Biochemist: The target is a type II toxin-antitoxin system RelE/ParE family toxin from Endomicrobium trichonymphae.

Target sequence: MRIFKTKRFGKLARKASITDTALKEAAGQVENFTDLGGDVYKLRFARDGEGKSGGYRFILFFRQGDKLILKYLFSKSNRANIKDDELKEFKDDAKTMLSLTNEQIEVQKKLCYLKELL

Starting binder sequence: QKELIKLFKEALKKVQKASKKAKKALKRRAKKDKEDGEDDEEAIKFIEEFQKSSSGYKSIKSDKDIEEEMKYADSFEIALLFIIRLQ

Structural biologist: All structures and binding outcomes here come from computed predictions of the interface, not from measurements.

Biochemist: True or false: with Y72H and R85K, the binder is predicted to bind less well than the starting sequence.

Structural biologist: True, far less well. The binder's Tyr72 originally rests against the target's Val107, and its Arg85 forms salt bridges with the target's Glu89 and Asp93. The variant has no reliable pose, and either mutation could be responsible.

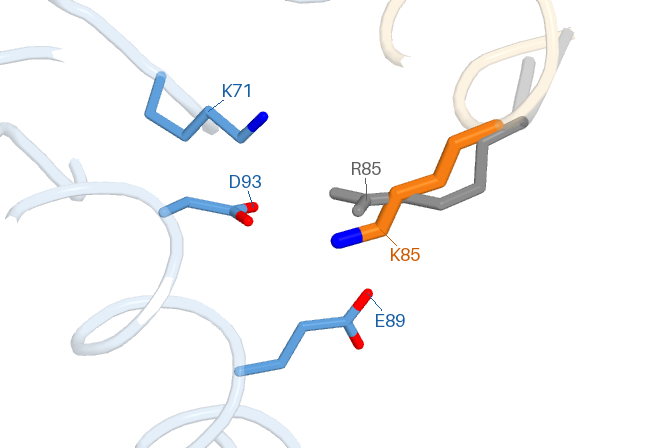
R85K overlaid on the earlier pose near Lys71, Glu89 and Asp93, with the old side chain gray, the new one orange and target residues blue. Throughout, dashed lines are the polar contacts of just the one model drawn; the description keeps to bonds found in a majority of the models.

Biochemist: Do D36Q and D40L reduce predicted affinity?

Structural biologist: Yes, it seems to fall sharply, and the placement becomes uncertain. The binder's Asp36 and Asp40 pair with the target's Arg14 and Lys7, respectively. Removing both negative charges beside this basic patch may be too costly.

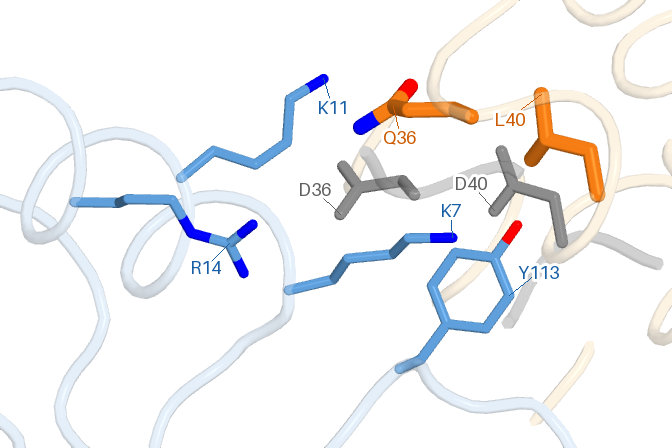
D36Q and D40L with the target's Lys7, Lys11, Arg14 and Tyr113.

Biochemist: Is modelled binding diminished in the L86Y variant?

Structural biologist: Yes, diminished. The binder's loop residue Leu86 only grazes the target's Arg8, whereas tyrosine hydrogen-bonds to its Asp93 and lies against its Tyr113. However, the binder's Phe82 loses contact with Asp93, so the new ring may disturb existing packing.

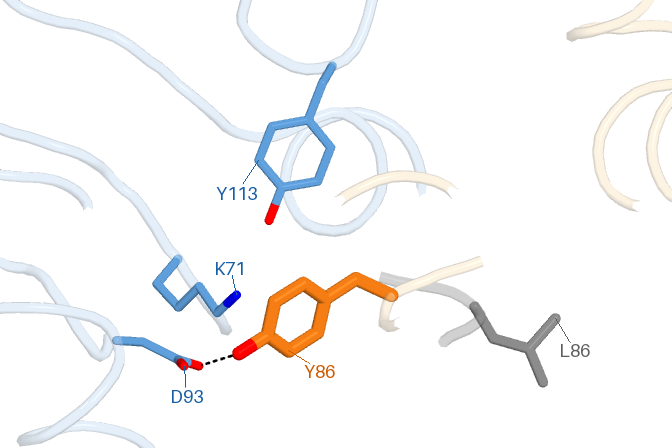
L86Y with the target's Lys71, Asp93 and Tyr113.

Biochemist: Would D40Y and F76M tighten or loosen the predicted grip?

Structural biologist: Tighten it greatly, making this the parent sequence, meaning the best design so far. The binder's Tyr40 only brushes the target's Lys7 and Lys11, but its Asp39 takes over the salt bridge to Lys7. Like the phenylalanine before it, Met76 in the third helix contacts the target's Val107 and Leu111, and its flexibility may suit them better. Neither mutation can be credited alone.

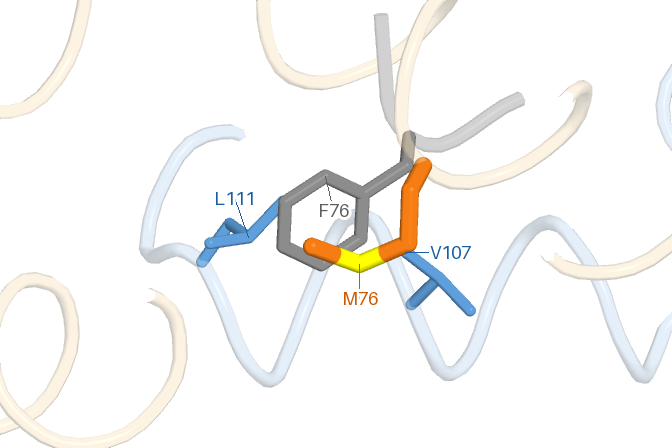
F76M with the target's Val107 and Leu111.

Biochemist: Does E38K compromise predicted binding relative to the parent sequence?

Structural biologist: No, it roughly matches it. Neither side chain at this position in the binder's second helix touches the target consistently, which probably explains why reversing the charge matters little. Glu38 stays.

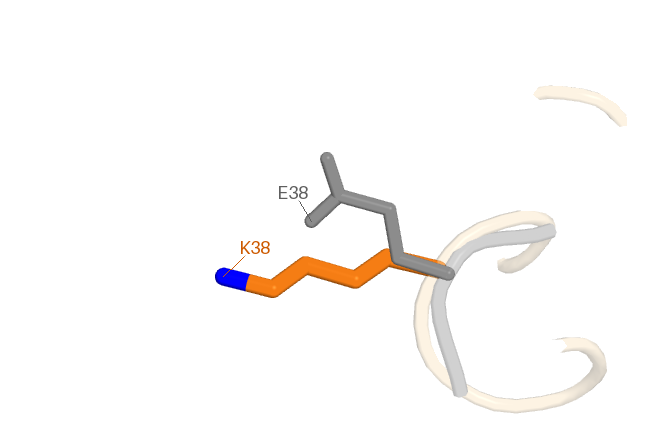
E38K, with no target residue near enough to draw.

Biochemist: Does D33W bring about stronger predicted binding?

Structural biologist: No, it weakens greatly. The binder's loop residue Asp33 forms a salt bridge with the target's Lys11, which a bulky, neutral tryptophan cannot supply. No dependable pose emerges, so that explanation is an inference.

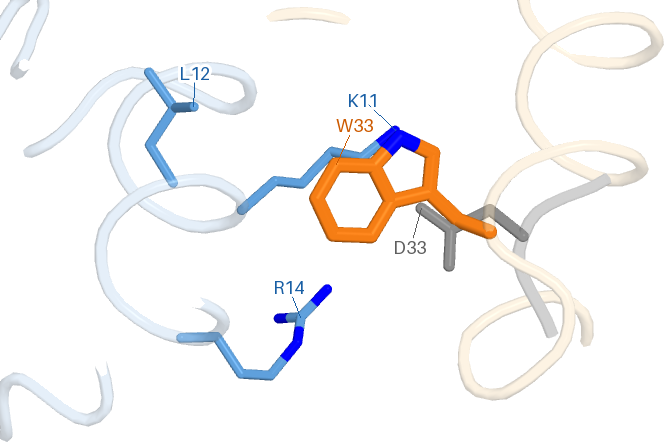
D33W overlaid on the earlier pose near the target's Lys11, Leu12 and Arg14.

Biochemist: True or false: with R85Y, predicted binding falls short of the parent sequence.

Structural biologist: True, far short. The binder's Arg85 pairs with the target's Asp93, despite sitting near the target's positive Lys71. Tyrosine makes no lasting contact, and the binder's Ser75 also loses its hydrogen bond to the target's Gln104. The salt bridge may help position the whole third helix.

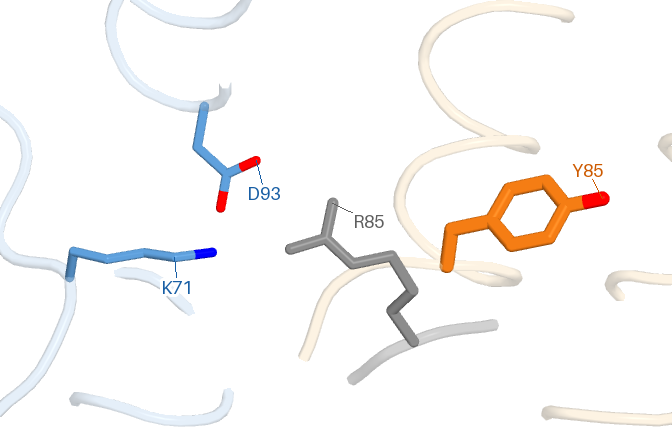
R85Y with the target's Lys71 and Asp93.

Biochemist: Does F82I reduce predicted affinity?

Structural biologist: Yes, it seems to decrease. The binder's Phe82 lies against the target's Asp93, Thr96, Met97 and Tyr113. Isoleucine exchanges Asp93 and Met97 for Leu100 and Gln108, while the binder's Met76 and Leu80 leave the target's Leu111. A broad ring apparently fits better than a smaller, branched chain.

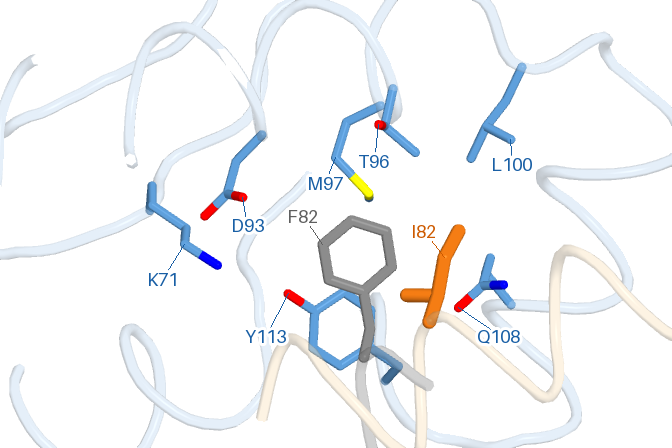
F82I with target residues including Asp93, Thr96, Met97, Leu100, Gln108 and Tyr113.

Biochemist: Is modelled binding diminished with S75L and L80Y?

Structural biologist: Yes, severely. At binder position 75, leucine touches the target's Glu103, Gln104 and Val107 but gives up serine's hydrogen bond to Gln104. Tyr80 loses the leucine's contact with the target's Leu111, and the binder's Met76 comes away from Val107 and Leu111. Either larger side chain might unseat the helix.

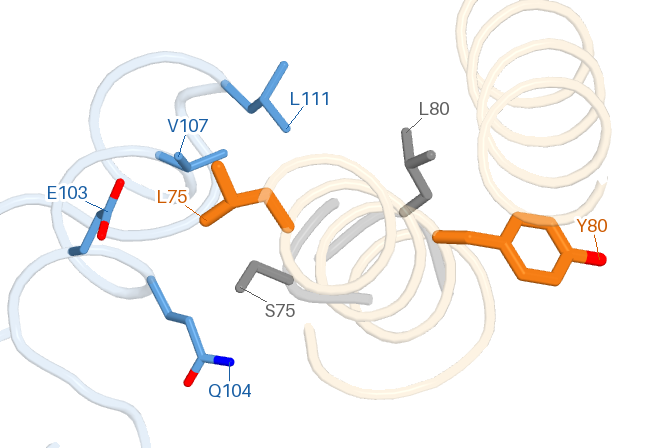
S75L and L80Y with the target's Glu103, Gln104, Val107 and Leu111.

Biochemist: Would S75N alone tighten or loosen the predicted grip?

Structural biologist: Loosen it considerably, although asparagine keeps the hydrogen bond to the target's Gln104. The binder's Met76 loses the target's Leu111, and its Phe82 loses Asp93. Together with the leucine variant, this suggests that small size matters at position 75.

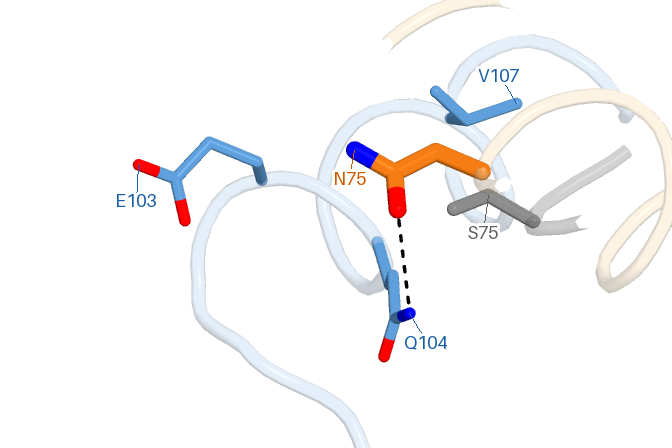
S75N with the target's Glu103, Gln104 and Val107.

Biochemist: Do M76N and L86T compromise predicted binding?

Structural biologist: Yes, badly, leaving no trustworthy pose. In the parent sequence, Met76 covers the target's Val107 and Leu111, and Leu86 touches its Lys7. Polar asparagine seems poorly suited to that hydrophobic pair, but threonine may share the blame.

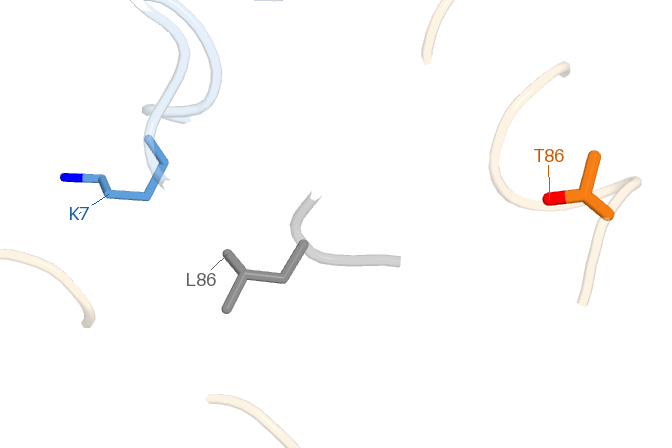
L86T overlaid on the earlier pose near the target's Lys7.

Biochemist: Do D39I and L80V bring about stronger predicted binding?

Structural biologist: No, it is much weaker, and the binder cannot be placed reliably. Isoleucine removes the charge with which the binder's Asp39 engages the target's Lys7. Valine may be too short to reach the target's Leu111 as Leu80 does. The two effects cannot be separated.

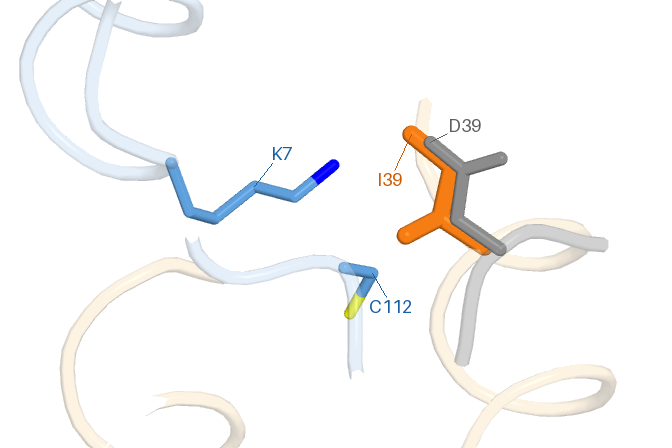
D39I overlaid on the earlier pose near the target's Lys7 and Cys112.

Biochemist: True or false: with E35R, the binder is expected to bind less well than the parent sequence.

Structural biologist: True, less well. The binder's loop residue Glu35 forms a salt bridge with the target's Arg14. Arginine still lies against Arg14, but presumably turns that attraction into repulsion.

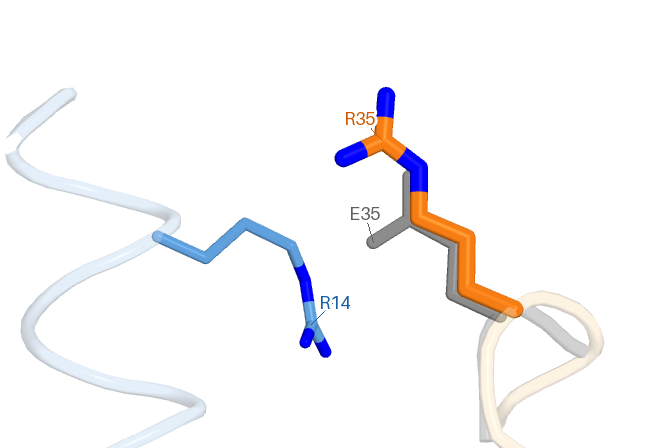
E35R with the target's Arg14.

Biochemist: Does Q87N reduce predicted affinity?

Structural biologist: No, it seems steady. The binder's terminal Gln87 hydrogen-bonds to the target's Arg8 and makes backbone hydrogen bonds with its Lys71 and Tyr113. Asparagine holds none of these, so they may contribute little. The parent sequence keeps Gln87.

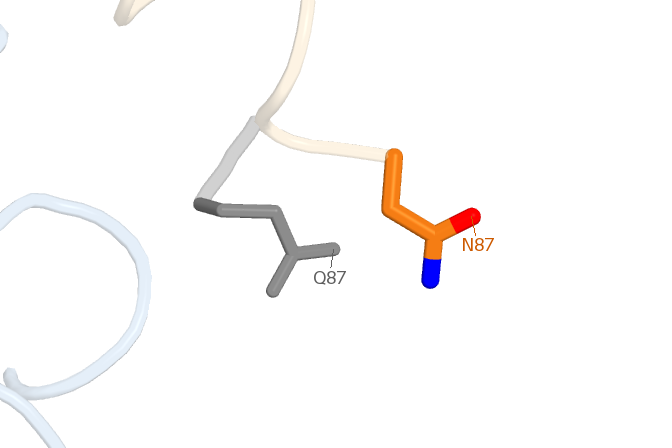
Q87N with the old binder overlaid on the new pose and no target residue near enough to draw.

Biochemist: Is modelled binding diminished in the R85H variant?

Structural biologist: Yes, greatly. Histidine is shorter than arginine and mostly neutral. Like tyrosine, it loses the salt bridge to the target's Asp93 and finds no steady partner. Lysine also fares poorly here, though only alongside Y72H, so both the charge and the shape of arginine may matter.

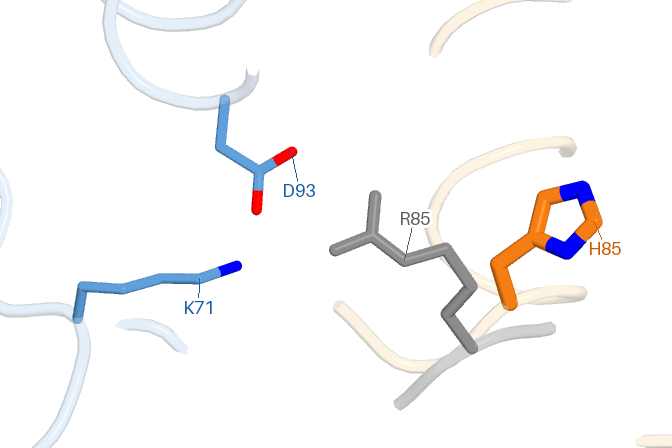
R85H with the target's Lys71 and Asp93.

Biochemist: Would E42K tighten or loosen the predicted grip?

Structural biologist: Tighten it, and this becomes the parent sequence. Glu42, in the binder's second helix, has no regular contact, whereas lysine's long chain rests on the target's Cys112. The binder's Arg85 also no longer sits close to the target's like-charged Lys71. Either effect could help.

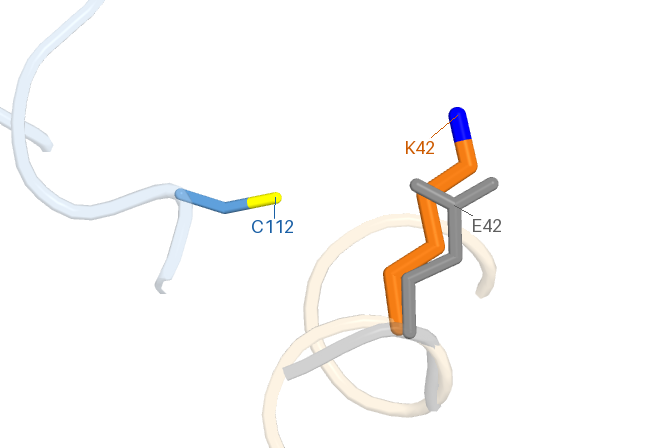
E42K with the target's Cys112.

Biochemist: Do E35L and F82N compromise predicted binding relative to that parent sequence?

Structural biologist: Yes, heavily, with no credible pose. The binder gives up both Glu35's charge beside the target's Arg14 and Phe82's ring against its Met97 and Tyr113. Single mutations at both positions also weaken predicted binding, so both losses plausibly contribute.

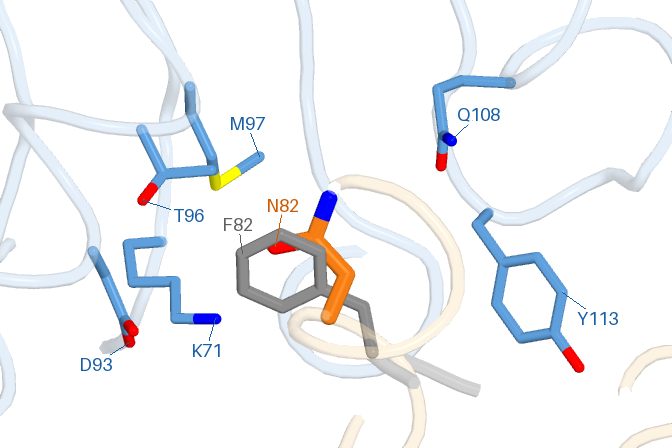
F82N with target residues including Asp93, Thr96, Met97 and Tyr113.

Biochemist: Which design comes out best overall?

Structural biologist: The one carrying D40Y, E42K and F76M, which is predicted to bind far better than the starting sequence.

Final binder sequence: QKELIKLFKEALKKVQKASKKAKKALKRRAKKDKEDGEDYEKAIKFIEEFQKSSSGYKSIKSDKDIEEEMKYADSMEIALLFIIRLQ

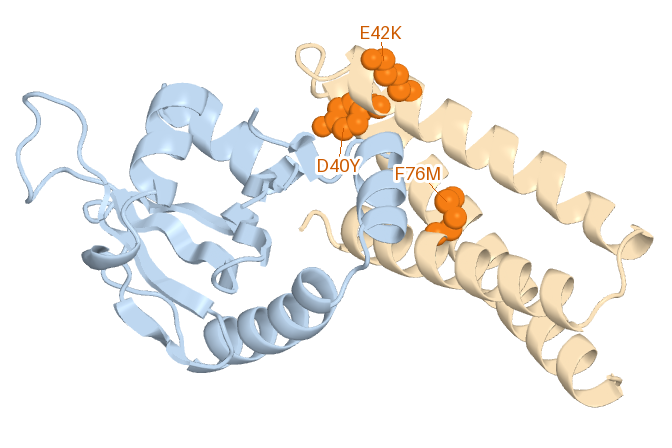
The final complex, with the target pale blue, the binder pale orange and side chains differing from the start as orange spheres.

Biochemist: What does this target want from a binder?

Structural biologist: The predictions favor acidic binder residues at 33, 35, 36 and 39, facing the target's Lys7, Lys11 and Arg14, although the evidence for 36 and 39 comes from paired mutations. They also favor hydrophobic cover for the target's Val107 and Leu111. The binder's Tyr72, Met76 and Leu80 supply it, along with Ala43, Phe46, Ile47 and Ile83, which are never varied.

Elsewhere on the binder, the models prefer a small serine at 75 against the target's Gln104, an aromatic ring at 82 against Met97 and Tyr113, arginine at 85 for Glu89 and Asp93, and lysine at 42 beside Cys112. Positions 38 and 87 tolerate the mutations tried. The predictions argue against removing or reversing the loop's negative charges, enlarging Ser75, replacing Arg85, putting polar residues on the hydrophobic face, or adding contacts that disturb the packing of the third helix.